# Side-chain changes in a minibinder for a precorrin methylase-like protein

The target is a precorrin methylase-like protein from the cyanobacterial order Nostocales, and its sequence may represent a single domain.

Target sequence: MQQVFWVGIGCKRGTSRQLIDWAIEEAFRENQLFQSAIAGVATINTKASEVGLIELCHLRNFPLKTFSGQILRSVCVPNPATITDHKVGTPSVAEAAAILAATQASLLTASPFGSTEALGVRLLVPKQIFQLQGQPGAVTLAVAQASNIMSITKIN

Starting binder, 90 residues: LSLEELLLHAENMIKQKGSKEQMKIFNKLKKAMKNHKGKTAWKYLKQAQAAARKRGMQMLVALLALAMHQFEIELAVWQKANGISPDDDD

Here is the predicted structure of the unmutated complex.
Amino acid sequence: MQQVFWVGIGCKRGTSRQLIDWAIEEAFRENQLFQSAIAGVATINTKASEVGLIELCHLRNFPLKTFSGQILRSVCVPNPATITDHKVGTPSVAEAAAILAATQASLLTASPFGSTEALGVRLLVPKQIFQLQGQPGAVTLAVAQASNIMSITKIN
Amino acid sequence: LSLEELLLHAENMIKQKGSKEQMKIFNKLKKAMKNHKGKTAWKYLKQAQAAARKRGMQMLVALLALAMHQFEIELAVWQKANGISPDDDD
Repeated sequence: MQQVFWVGIGCKRGTSRQLIDWAIEEAFRENQLFQSAIAGVATINTKASEVGLIELCHLRNFPLKTFSGQILRSVCVPNPATITDHKVGTPSVAEAAAILAATQASLLTASPFGSTEALGVRLLVPKQIFQLQGQPGAVTLAVAQASNIMSITKIN
Repeated sequence: LSLEELLLHAENMIKQKGSKEQMKIFNKLKKAMKNHKGKTAWKYLKQAQAAARKRGMQMLVALLALAMHQFEIELAVWQKANGISPDDDD
């Protein structure tokens, strides 16, 4: 299975690995996406030390990419499928991180002189917030799909 | 990906789908990079991203965010290799 999904995660301090795991499972089930196609996790650099997130990434062997808040805030989330009821055009950390990680992955195999349409990254799961009543913590989650430029270039 | 490779991708997008105004900003960015003017290059990189955002070029906005990310990583190495302090902008 081609690993093309980048999971952008924001979470409250101290959010458990179990809650993060549950959020991923629910998001992928609800959107009919295969977890075996997860390429990795992306988040804001201030969450790189969250024990629950680190534990999740180790247990599932996910690379963890981080980006600064300044960089994440600079990313526009422009698709109608990503429009929220509140403050249109304000990027979420989860969405921005997923998009940047997926874009970075797509560029690893892309030619700088090729078609720009081959770099299309899709935000498959817009920001969702996951929380269990009676449990501390909350997870903000989004999923972006990297383009599969490798299959195009392998033919040559 | 190196900063140079990211900027090549960005330039290609501007050439294919951008405006002449965007290309002017990008050429100023390239000139500032060539002249080792880090603060000036950063200013134009932000301007290039803002122009992309104004035109709704979402992939270019993301690509330029990655370039800014990589710029910060490579800044110290670039300046050290050329004997330039982070505050020097000549």

The target's site includes Phe67 on a strand, helical residues such as Ile71, Ser74, Leu100, Thr103 and Leu107, and a loop running through Pro112 toward Thr116. The binder faces it with helices 1, 3 and 4.

All structures and binding outcomes here are computational predictions, not experimental observations. Each step is compared with the parent sequence, meaning the best design so far.

## Step 1: Phenylalanine in place of Asn12, asparagine in place of Gln16

What do an aromatic ring and a shorter amide do for helix 1?

Result: The pair is computed to be neutral and is not kept. The binder gives up hydrogen bonds to the target's Pro112, Gly114 and Thr116, while its new ring lies against Pro112 and Phe113. Added nonpolar contact may offset the lost bonds.

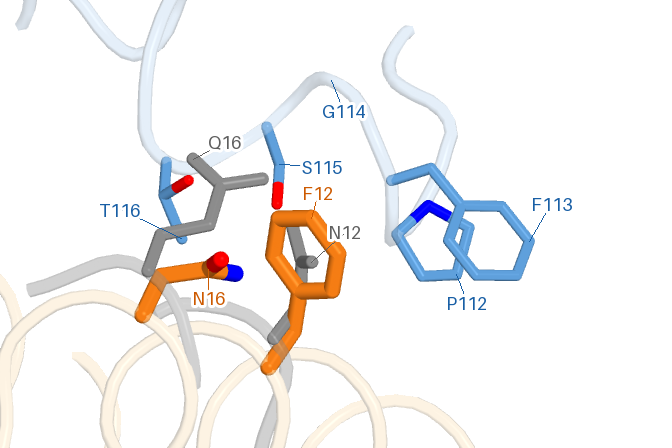
Phenylalanine in place of Asn12 and asparagine in place of Gln16, with old side chains gray, new ones orange and target residues Pro112 to Thr116 blue. Dashes in these pictures mark polar contacts in a single prediction; the description keeps to bonds found in a majority of the models.

## Step 2: Tyrosine in place of Gln49, leucine in place of Gln58

Can two glutamines, on helices 3 and 4, give way to more hydrophobic residues?

Result: Together they are computed to be strongly unfavorable. Tyr49 hydrogen-bonds to the backbone of target Ser74, the residue Gln49 also engages, and Leu58 gains contact with target Ile99. Binder contacts with the target's Phe67, Ser111 and Thr116 drop away, hinting at a shifted fit, but neither change can be singled out.

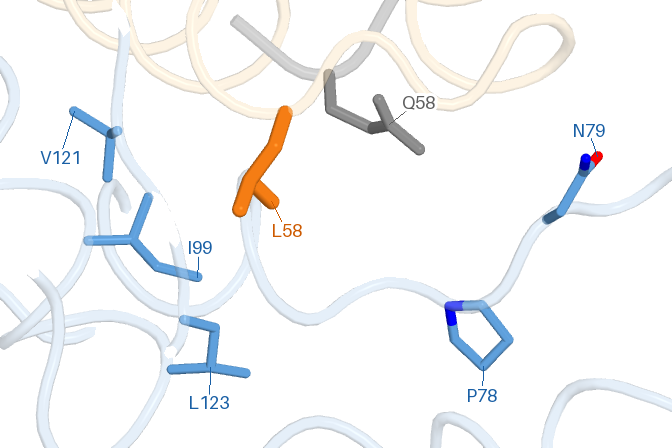
Leucine in place of Gln58, near target Ile99, Val121 and Leu123.

## Step 3: Leucine in place of His69

Does an aliphatic side chain suit this spot on helix 4?

Result: Leucine is computed to be strongly unfavorable. It touches target Phe67 and Ile71 just as histidine does, so the contacts do not explain the drop. Histidine's flat shape or polarity may matter.

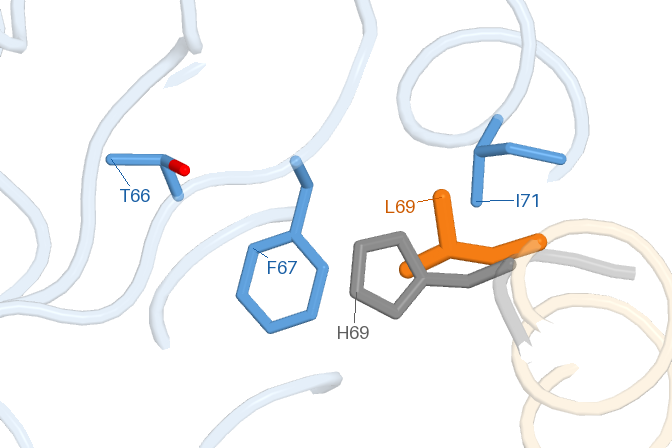
Leucine in place of His69, beside target Thr66, Phe67 and Ile71.

## Step 4: Phenylalanine in place of Gln49, leucine in place of Ala65

How does the binder take extra nonpolar bulk on helices 3 and 4?

Result: This combination is computed to be highly unfavorable. Position 65 leaves target Leu100 for Ile71, Ser74 and Val75. Phe49 rests against target Ser74 but cannot hydrogen-bond to it, and binder Arg53 loses its bond there too. Crowding, lost polar contacts or both could be responsible.

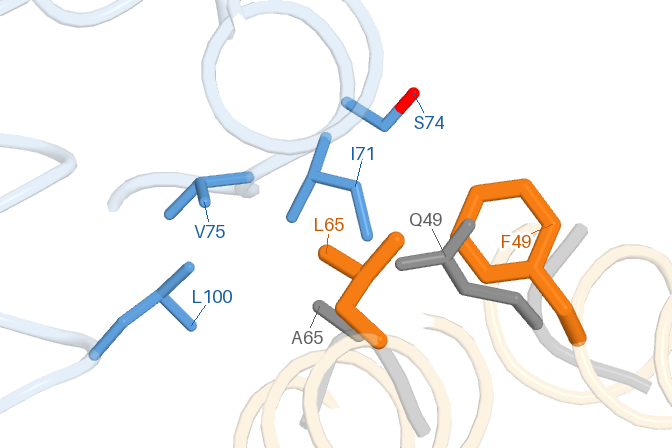
Leucine in place of Ala65 and phenylalanine in place of Gln49, with target Ile71, Ser74, Val75 and Leu100.

## Step 5: Phenylalanine in place of Asn12, proline in place of Met59

What happens when a ring on helix 1 comes with a proline in helix 4?

Result: The effect is computed to be about neutral, so the parent sequence stands. Phe12 trades asparagine's backbone hydrogen bonds for contact with target Phe113. Where Met59 meets target Thr103, Leu119 and Val121, proline only grazes Thr116 and Leu119. Methionine seems dispensable, unless the two changes compensate for each other.

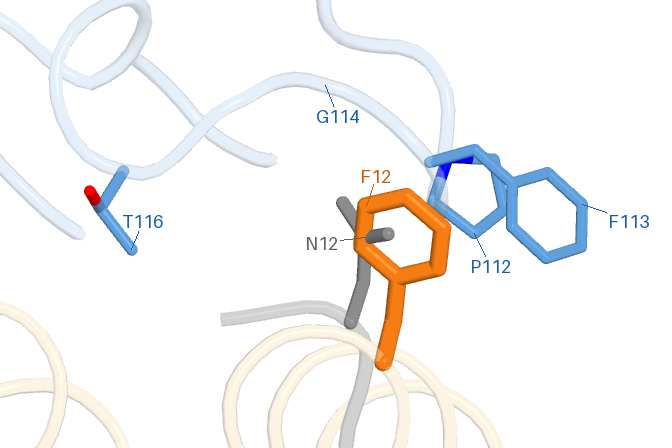
Phenylalanine in place of Asn12, by target Pro112, Phe113 and Gly114.

## Step 6: Phenylalanine in place of His9

Does it matter which ring sits at this helix 1 position?

Result: Phenylalanine is computed to be favorable and joins the parent sequence. Both rings contact the target's Leu107, Ala110, Ser111 and Pro112. With the partners unchanged, the likely reason is that a more hydrophobic ring better suits this largely nonpolar patch.

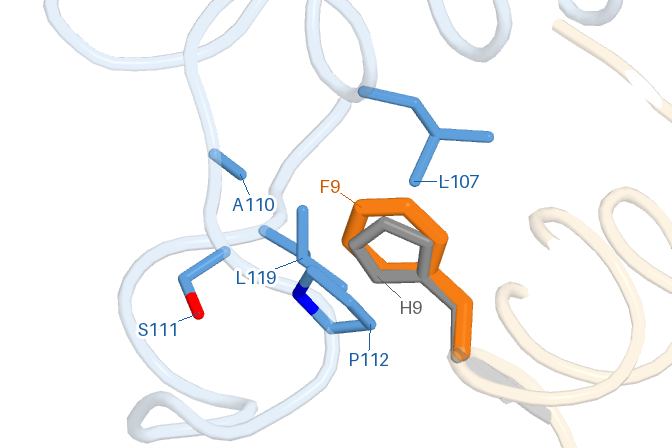
Phenylalanine in place of His9, among target Leu107, Ala110, Pro112 and Leu119.

## Step 7: Glutamate in place of His69

How does a negative charge fare here on helix 4?

Result: The change is computed to be unfavorable. Glutamate keeps histidine's contact with target Ile71 but not with Phe67, which also parts from binder Leu66. A carboxylate is probably a poor neighbor for these hydrophobic residues, although step 3 suggests that hydrophobicity alone is not enough.

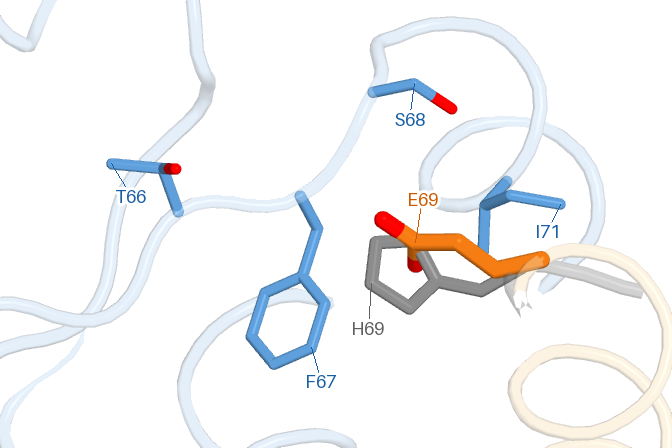
Glutamate in place of His69, near target Phe67, Ser68 and Ile71.

## Step 8: Alanine in place of Val77

What comes of trimming a side chain late in helix 4?

Result: Alanine is computed to be neutral and is not carried forward. Neither residue makes lasting contact with the target, which fits the lack of effect.

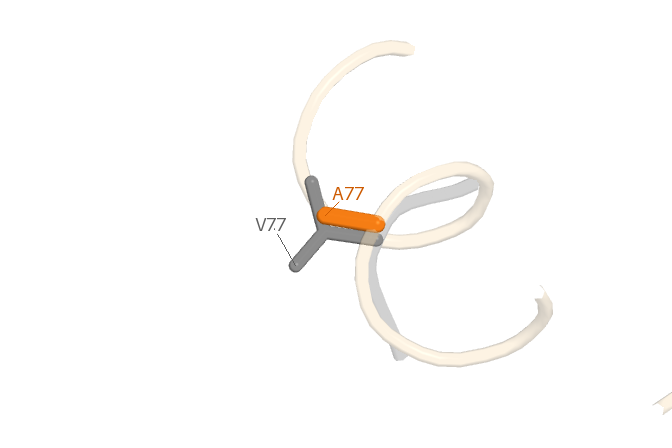
Alanine in place of Val77, with no target residue close enough to draw.

## Step 9: Asparagine in place of Phe9, methionine in place of Lys17

What if helix 1 exchanges a ring for an amide and sheds a positive charge?

Result: The two changes are computed to be unfavorable. On the target, Asn9 keeps Leu107 and reaches Thr116 but lets go of Ala110, Ser111 and Pro112. Binder Leu8 and Asn12 lose that proline too. Met17 lacks lysine's faint touch on target Thr116 and Glu117. A looser hold on the loop is a plausible cause, though either change may contribute.

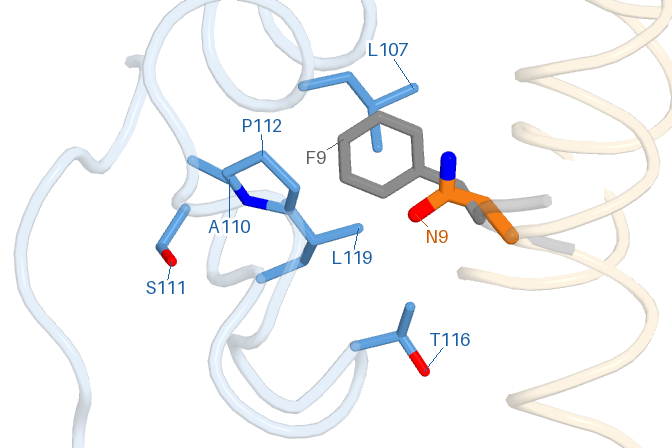
Asparagine in place of Phe9, with target Leu107, Pro112 and Thr116.

## Step 10: Alanine in place of Phe9

Is a methyl group enough at this position?

Result: This single change is computed to be unfavorable. Alanine only brushes target Leu107 and Thr116, and binder Leu8 and Asn12 again lose target Pro112. The ring appears both to fill the patch and to hold its neighbors against the loop.

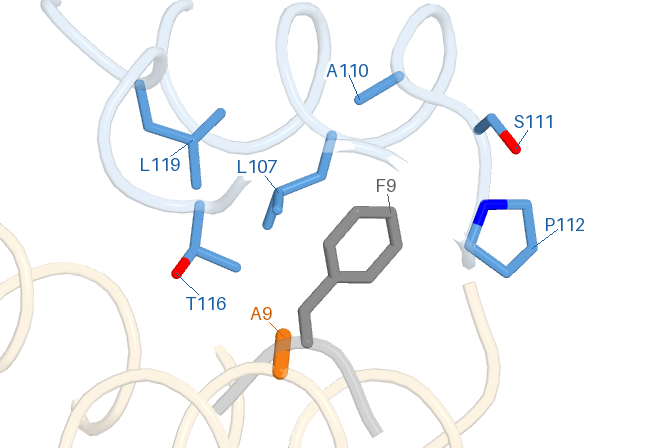
Alanine in place of Phe9, facing target Leu107, Pro112 and Thr116.

## Step 11: Tyrosine in place of Ala65

What does a large aromatic residue do in the middle of helix 4?

Result: Tyrosine is computed to be strongly unfavorable. It retains alanine's contact with target Leu100, adds Ser74 and Val75, and hydrogen-bonds to the Ser74 backbone. Despite further gains elsewhere, binder Leu8 loses target Pro112, and binder Gln16 loses packing and a backbone bond at target Thr116. Bulk here may push the binder out of position, which would also fit step 4.

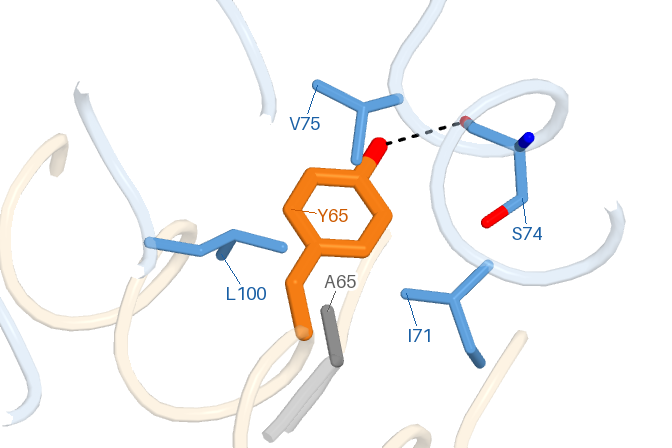
Tyrosine in place of Ala65, beside target Ser74, Val75 and Leu100.

## Step 12: Phenylalanine in place of Leu66

Can a ring stand in for leucine one position further along?

Result: The swap is computed to be highly unfavorable. Both side chains touch target Phe67, Leu100, Thr103 and Gln104, but distant contacts rearrange, with binder Asn12 losing its bond to target Gly114 and its packing against Pro112. The larger, stiffer side chain may fit only by shifting the binder.

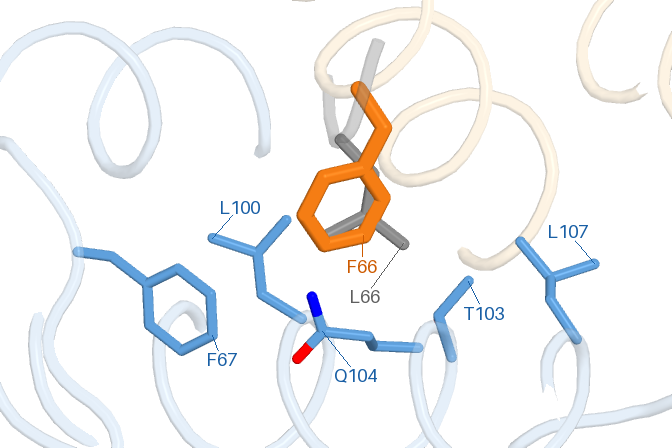
Phenylalanine in place of Leu66, among target Phe67, Leu100, Thr103 and Gln104.

## Step 13: Leucine in place of Ala62, threonine in place of Leu63

What follows when one helix 4 residue grows and its neighbor becomes smaller and more polar?

Result: The pair is computed to be favorable, and both changes enter the parent sequence. Ala62 scarcely reaches the target, whereas Leu62 settles against its Val75, Ile99 and Thr103. Thr63 preserves the contact with target Leu107, and binder Lys17 gains a salt bridge to target Glu117. Filling a hydrophobic gap is a plausible explanation, but neither change is tested alone.

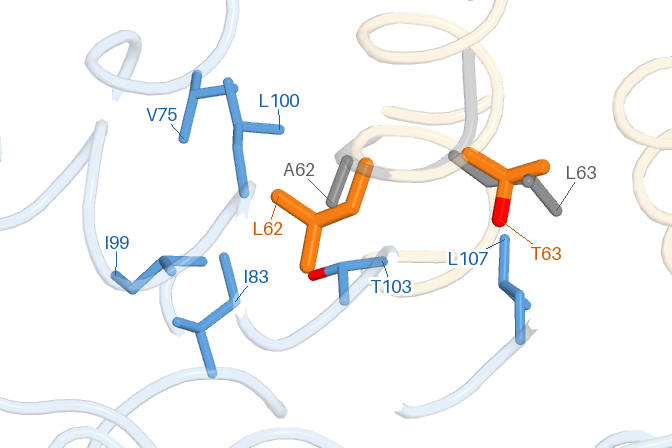
Leucine in place of Ala62 and threonine in place of Leu63, with target Val75, Ile99, Thr103 and Leu107.

## Step 14: Leucine in place of Glu5, arginine in place of Met59

How does the binder respond to one less acid on helix 1 and a new base on helix 4?

Result: The outcome is computed to be neutral, leaving the parent sequence as it is. Unlike glutamate, Leu5 contacts target Pro112. Arg59 replaces methionine's packing on target Gly120 with a hydrogen bond to the Leu119 backbone. Losses elsewhere, including binder Leu62's contact with target Thr103, may cancel the gains.

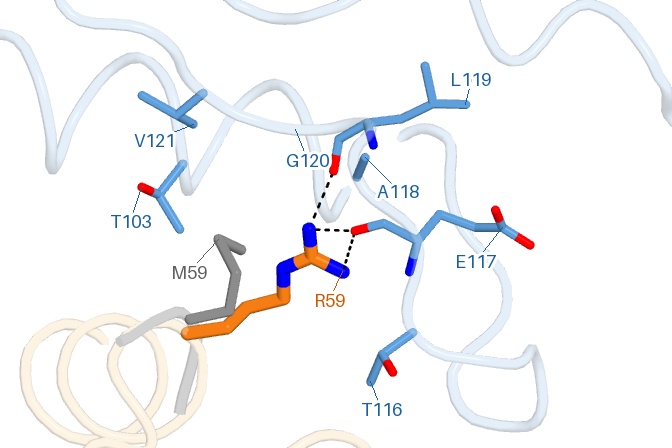
Arginine in place of Met59, near target Leu119, Gly120 and Val121.

## Step 15: Phenylalanine in place of Leu45, methionine in place of Glu72

What do a ring on helix 3 and a flexible nonpolar chain on helix 4 bring?

Result: Together they are computed to be favorable, and both are kept. Phe45 reaches target Ser74, where leucine has no stable contact. Met72 lies against target Ile71, which glutamate only skims, and binder Trp42 and Met68 join it there. The pair may help by building a hydrophobic cluster around that isoleucine.

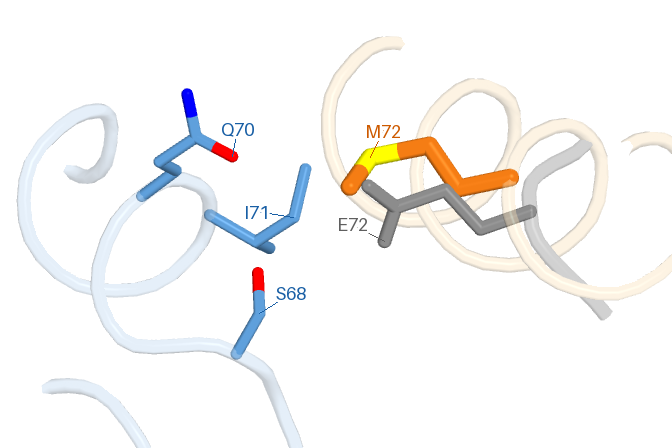
Methionine in place of Glu72, beside target Ser68, Gln70 and Ile71.

## The resulting design

The best design carries Phe9, Phe45, Leu62, Thr63 and Met72. It is computed to be far more favorable than the start, and its interface is predicted with confidence.

Final sequence: LSLEELLLFAENMIKQKGSKEQMKIFNKLKKAMKNHKGKTAWKYFKQAQAAARKRGMQMLVLTLALAMHQFMIELAVWQKANGISPDDDD

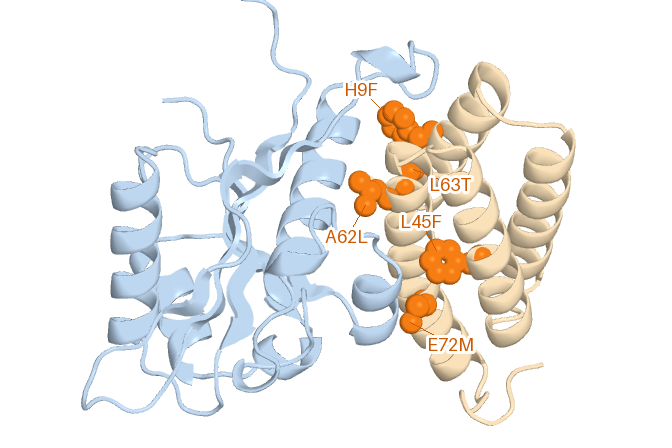
The final complex, with the target pale blue, the binder pale orange and side chains that differ from the start as orange spheres.

## What this target wants from a binder

On helix 1, the predictions favor a hydrophobic ring at position 9, against target Leu107 and the Pro112 loop. Binder Asn12 and Gln16 supply hydrogen bonds nearby, although they, like Met59, can be replaced in certain pairs at little predicted cost.

On helix 4, they favor Leu62 paired with Thr63, a small Ala65, and Leu66 and His69 beside target Phe67. Binder Phe45 and Met72 together extend the nonpolar contact over target Ser74 and Ile71, while binder Gln49 and Arg53 keep their hydrogen bonds to that serine.

The predictions argue against small side chains at binder position 9, bulk at 65, phenylalanine at 66, and leucine or glutamate at 69. Aromatic residues at 49 also warrant caution, though they appear only in paired changes.